Nanobody variants against a nucleoside 2-deoxyribosyltransferase

The target is nucleoside 2-deoxyribosyltransferase from Eubacteriales.

Target sequence: MDRIYVAGFDVFYPDWKGKRYFEYQELCRKYDFEMQAQKAAPNEGRTLGEKVFLKNIHYIDSSDYVVANLNPFRGREPDSGTCFEIGYAYALGKKIYGYLEDGRTMMEKTGAGTDEQGFTVEDFDMPVNLMLGCSMTVIPGDLEHCLEQIREREQAERRV

Starting nanobody, numbered sequentially along the chain: QVQLVESGGGMVQPGGSLRLSCAASGFTISGQTLSWVRRAPGKGPEWVSTITGPEGTRSYADSVKGRFTISRDNAKNTLYLQMNSLKPEDTALYYCTAWVIVDPSVPQDGDLYWGQGTQVTVSS

Here is the predicted structure of the unmutated complex.
Amino acid sequence: MDRIYVAGFDVFYPDWKGKRYFEYQELCRKYDFEMQAQKAAPNEGRTLGEKVFLKNIHYIDSSDYVVANLNPFRGREPDSGTCFEIGYAYALGKKIYGYLEDGRTMMEKTGAGTDEQGFTVEDFDMPVNLMLGCSMTVIPGDLEHCLEQIREREQAERRV
Amino acid sequence: QVQLVESGGGMVQPGGSLRLSCAASGFTISGQTLSWVRRAPGKGPEWVSTITGPEGTRSYADSVKGRFTISRDNAKNTLYLQMNSLKPEDTALYYCTAWVIVDPSVPQDGDLYWGQGTQVTVSS
Repeated sequence: MDRIYVAGFDVFYPDWKGKRYFEYQELCRKYDFEMQAQKAAPNEGRTLGEKVFLKNIHYIDSSDYVVANLNPFRGREPDSGTCFEIGYAYALGKKIYGYLEDGRTMMEKTGAGTDEQGFTVEDFDMPVNLMLGCSMTVIPGDLEHCLEQIREREQAERRV
Repeated sequence: QVQLVESGGGMVQPGGSLRLSCAASGFTISGQTLSWVRRAPGKGPEWVSTITGPEGTRSYADSVKGRFTISRDNAKNTLYLQMNSLKPEDTALYYCTAWVIVDPSVPQDGDLYWGQGTQVTVSS
């Protein structure tokens, strides 16, 4: 069973440690993924934030796949911690997939060539910033659809 | 060493009641998030109920709402599931789970631990 790191702001849902965690775990198992829960190595003398950071780094190190929630969090963009984790996973050569509900291009989402603050809007025919869009496979839809697509695409690749 | 040991399962007729217990050792359940998860024959795990850490907020799967009650006794370090109006569909192996911070110098989310399960069989 392949190990998968589920990235995203989902840990901030009030029901994360209950219903949501077990539903995500079962979705991963349904598609033959083991959702990563390995214990990080302890680091004495560090702040709590540093310990959490290193725990998440260790989870990514131990994973074969990363699946990332790219839906907006505290603004228009995906969660910044998730974006960092994608960059880290990319450097390690992990298999990275991301999902979001609004699959329209960045240009379509703003409806103009400049945003409300006057910044130009990128036009690369991608639903997210090019650094995210080029570093992973982006699947419009929810987590379940994304997990299904990982396995369907792998099966199609083996047939070729 | 963290351990979760379930008990109280057995055979019961439809409409009956059972009370499951989960004795915790190696950590204190107060302040921890605890859940019951069940696995029916030929099916995957199904979340049943959660009681949150310090707040004690209880939540239930739609299939058991109004029939099951999760509770804990911090003095006995024990989690409970009171199951009333049992149906054949409730037949399953019931697991106790806990998010436990074993090393307080490690991240605040803790690690998820599972018991071995206790069998509940509802049949005429």

All structures and changes in binding described here are computed predictions, not measurements.

1. S35G and G110S, that is, S35->G/G110->S in binder CDR1 and CDR3, leave computed binding about the same. Glycine at 35 gives up the serine's contact with target F22. Serine at 110 keeps the backbone hydrogen bond to target K55 and adds a hydrogen bond to target K17. Elsewhere, binder W47 meets target G18, and binder D103 forms a salt bridge with target K51. Gains and losses may offset each other, and the starting design remains the reference.

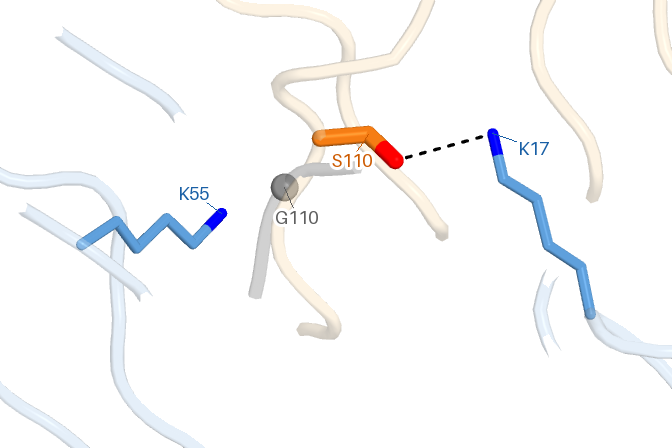
G110->S with target K17 and K55, showing the old residue in gray, the new side chain in orange and target residues in blue. Only one of the repeated predictions is pictured each time, with dashes for its possible hydrogen bonds; the text goes by what most predictions agree on, which may be fewer bonds.

2. S35->W makes a far poorer predicted binder and is not kept. The small serine lies against target F22, whereas the tryptophan variant cannot be placed reliably on the target. The likely reason is a lack of room for an indole ring beside that phenylalanine.

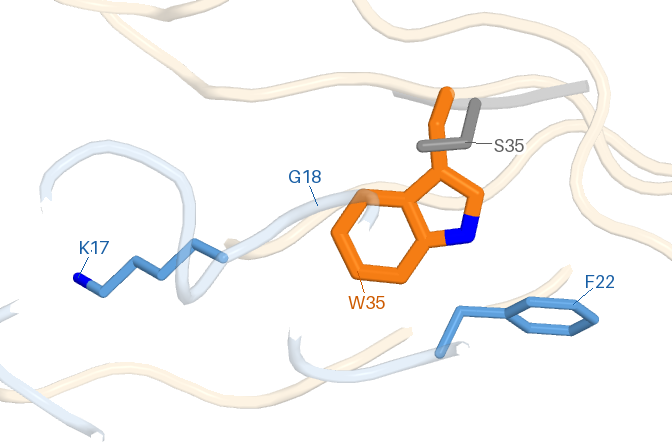
S35->W with target K17, G18 and F22.

3. L112->R, in CDR3, is computed to be strongly unfavorable, so leucine stays. In the reference it rests on the aromatic rings of target Y21 and F22, and with arginine no dependable binding arrangement emerges. Burying a charge against this hydrophobic patch is probably costly.

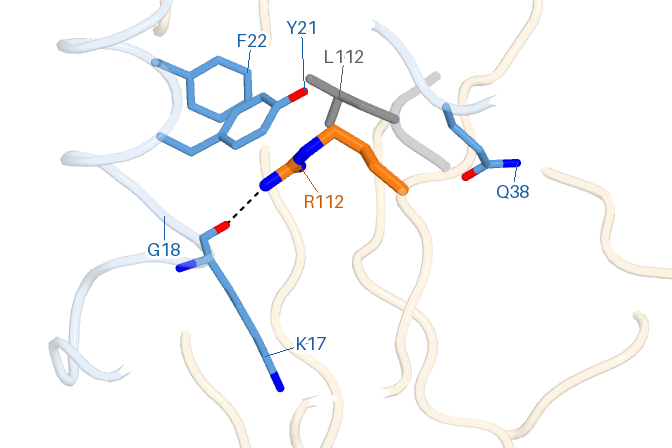
L112->R near target K17, G18, Y21, F22 and Q38.

4. With T50->W, in CDR2, the modelled interface is about as good as before. Threonine contacts target G18, while tryptophan also covers target D15 and K17. Binder W47 gains contact with target G18, but binder S35 loses target F22. The broader coverage brings no net benefit, and the reference is unchanged.

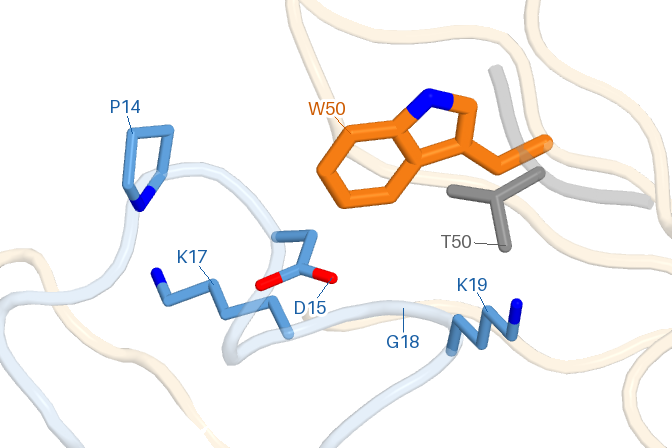
T50->W beside target P14, D15, K17, G18 and K19.

5. Computed binding goes down sharply with W99->Y, in CDR3. Tryptophan lies against target K17 and Y21 and hydrogen bonds to the K17 backbone, while the tyrosine variant has no trustworthy placement. Although also aromatic, tyrosine presumably cannot supply the same broad surface and hydrogen bond geometry together. W99 is retained.

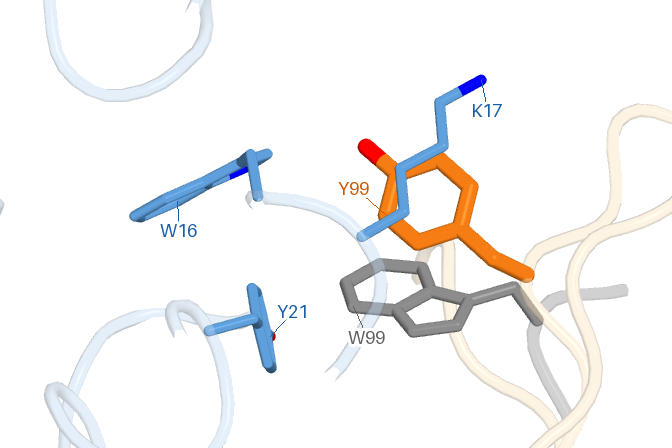
W99->Y with target W16, K17 and Y21.

6. The L112->K design is much less likely to bind, by the model, and is set aside. As with arginine, replacing the leucine that covers target Y21 and F22 leaves the complex poorly defined. Both results suggest that this site needs a nonpolar side chain, although only positively charged replacements are tested.

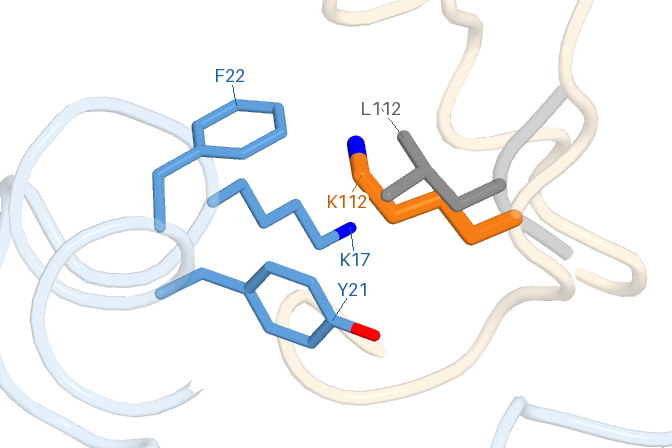
L112->K near target K17, Y21 and F22.

7. T50->Q is computed to be roughly neutral and is not carried forward. Glutamine trades the contact with target G18 for a hydrogen bond to the backbone of target K19. Meanwhile binder S35 loses target F22, and binder W99 loses its hydrogen bond to the target K17 backbone. Position 50 appears to accept quite different side chains.

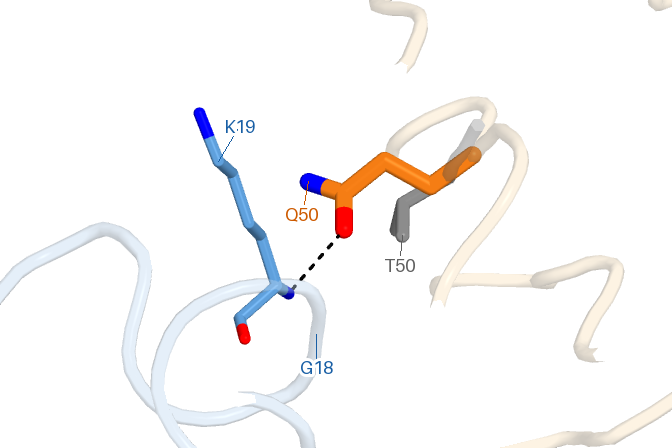
T50->Q beside target G18 and K19.

8. R58->T/Q108->E, in CDR2 and CDR3, gives a better predicted binder, which becomes the reference. Neither residue at 58 makes lasting contact with the target. Glutamine at 108 only grazes target K17, and glutamate only grazes target L48 and K51, so the contacts do not explain the gain. Both mutations make the binder more negative, which may suit this lysine-rich surface, but neither can be credited alone.

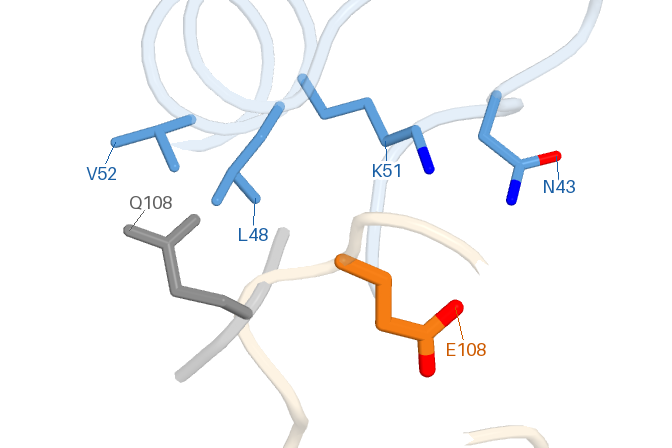
Q108->E with target N43, L48, K51 and V52.

9. The modelled interface improves with D111->E, in CDR3, and the mutation is carried forward. Glutamate keeps the aspartate's contacts with target K39 and A40, but lacks its hydrogen bond to the A40 backbone and its salt bridge with target K55. Elsewhere, binder W99 reaches target Q38, binder L112 forms a main-chain hydrogen bond with the Q38 backbone, and binder S105 hydrogen bonds to target K51. The benefit may come from how the surrounding loop settles in this particular design.

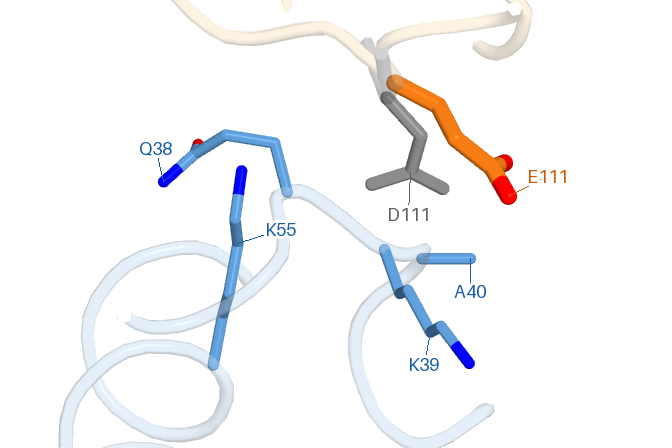
D111->E near target Q38, K39, A40 and K55.

10. S35->Q/E111->L is computed to be unfavorable, and neither mutation is kept. Glutamine at 35 still meets target F22. Leucine at 111 contacts target Q38 in place of K39 and A40, and binder T33 loses target K17. Removing an acid near target lysines could be responsible, as could crowding at 35, and this design cannot separate the two.

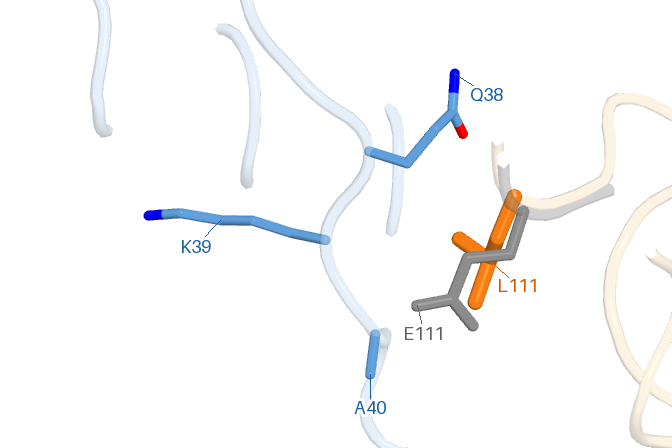
E111->L with target Q38, K39 and A40.

11. Computed binding goes up with V102->E, in CDR3, making this design the reference. Valine has no persistent contact, whereas glutamate lies against target L48 and forms a salt bridge with target K51. Binder P107 and E108 now meet target F12, and the P107 backbone hydrogen bonds to target K17. Binder R39 is no longer close to the like-charged target R29, while binder W99 and S105 lose their links to target Q38 and K51, respectively. The new charge pair plausibly drives the gain, helped by this wider rearrangement.

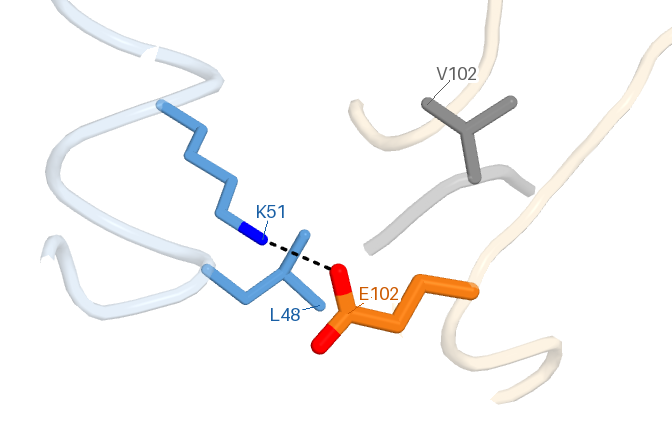
V102->E with target L48 and K51, the old binder superimposed on the new pose.

12. E111->D, which restores the starting residue, has little effect on computed binding. Both acids contact target K39. Aspartate exchanges a hydrogen bond to the target A40 backbone for a salt bridge with target K55, and binder R39 again approaches target R29. The earlier advantage of glutamate therefore seems to depend on the rest of the loop. The reference keeps E111.

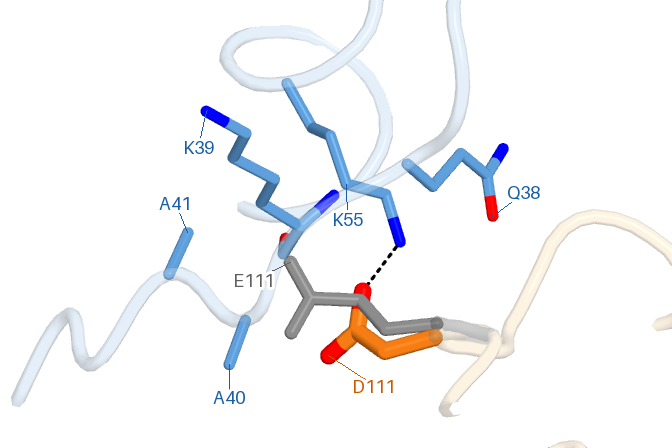
E111->D among target Q38, K39, A40, A41 and K55.

13. The T33->I design, altered in CDR1, is about as likely to bind as the reference, by the model, and is not adopted. Either side chain rests against target K17, suggesting that the threonine hydroxyl is dispensable. Binder I101 and E108 gain contacts with target K17 and V52, respectively, while binder E102 loses target L48.

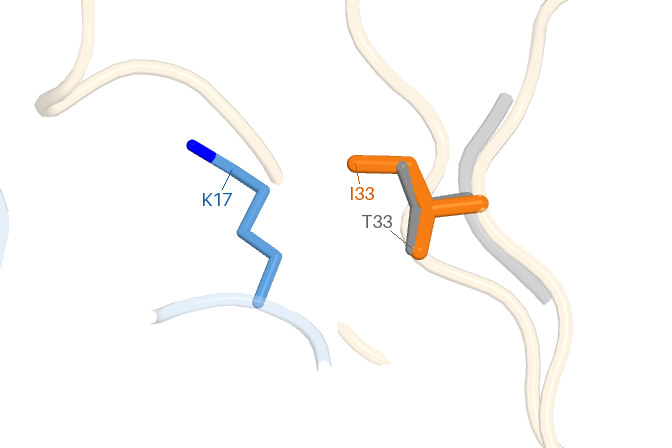
T33->I beside target K17.

14. The modelled interface deteriorates greatly with E108->S, so glutamate stays. Serine preserves the backbone hydrogen bond to target K55 but no longer reaches target F12. The side chain thus appears to matter, perhaps both for its length and for its negative charge near the target's lysines, although it forms no salt bridge in the reference.

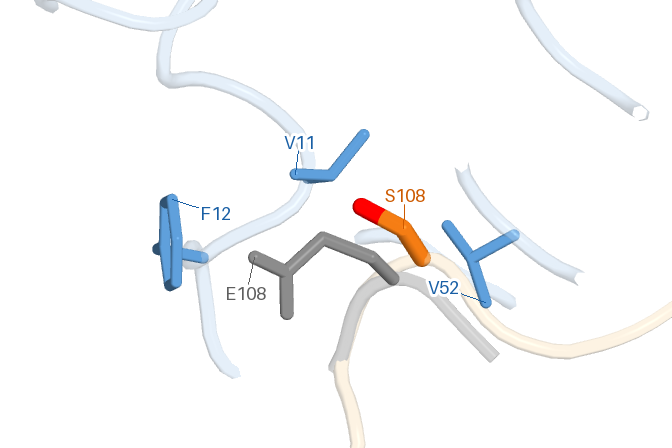
E108->S with target V11, F12 and V52.

15. I101->S, in CDR3, is computed to be favorable and joins the reference. Isoleucine only brushes target K17, whereas serine hydrogen bonds to it. Binder E108 also gains contact with target V52, while binder P107 loses its backbone hydrogen bond to target K17. A small hydroxyl-bearing residue seems a better neighbor for this lysine than a branched hydrocarbon.

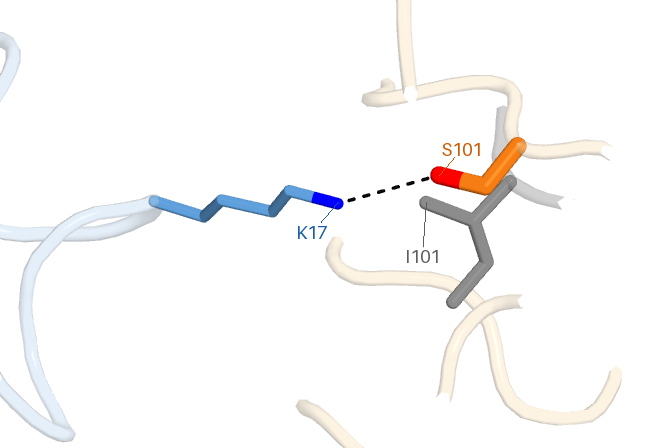
I101->S beside target K17.

16. E108->H yields a poorer predicted binder and is not kept. Histidine still meets target F12 and adds target V11, but loses both the contact with target V52 and the backbone hydrogen bond to target K55. Together with the serine result, this suggests that neither reaching F12 nor bonding to K55 suffices alone. Both replacements also remove the negative charge.

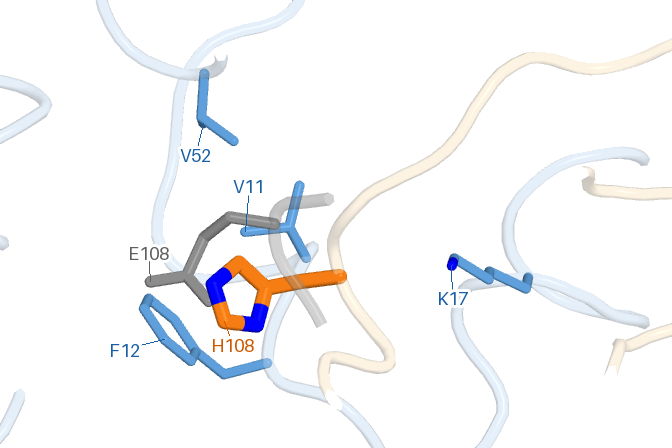
E108->H near target V11, F12, K17 and V52.

Design 15 is the best overall. It carries R58->T/I101->S/V102->E/Q108->E/D111->E and is a far better predicted binder than the starting nanobody, with a confidently modelled interface.

Final sequence: QVQLVESGGGMVQPGGSLRLSCAASGFTISGQTLSWVRRAPGKGPEWVSTITGPEGTTSYADSVKGRFTISRDNAKNTLYLQMNSLKPEDTALYYCTAWVSEDPSVPEDGELYWGQGTQVTVSS

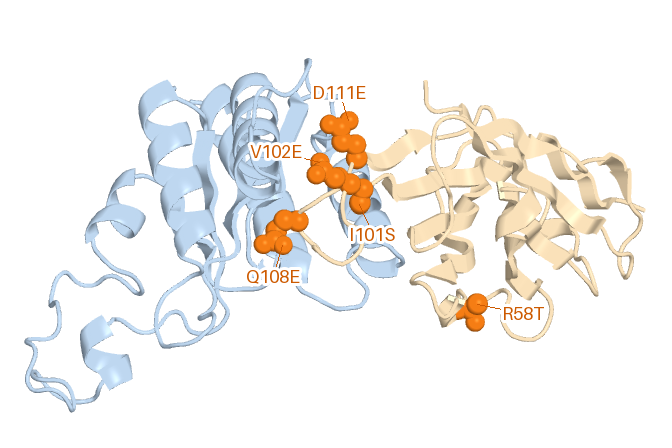
The whole final complex, with the target in pale blue, the binder in pale orange and side chains that differ from the start as orange spheres.

The predictions favor a binder that covers the helical patch at target Y21 and F22 with largely nonpolar side chains. Binder L112 contacts both rings, W99 spans target Y21 and K17, and binder S35, V37, W47, T97 and W114 gather around target F22. The substitutions to avoid here are a positive charge at 112, tyrosine in place of tryptophan at 99, and a residue as bulky as tryptophan at 35.

Around this core, the predictions favor polar and acidic CDR3 residues facing the target's lysines. Serine at 101 hydrogen bonds to target K17, glutamate at 102 pairs with target K51, and glutamate at 108 lies against target F12 and V52 while its backbone bonds to target K55. Serine or histidine at 108 lowers computed binding. Position 111, near target K39 and A40, accepts either acid once E102 is present. Added bulk or hydrophobicity at binder positions 33 and 50 is tolerated but brings no predicted gain.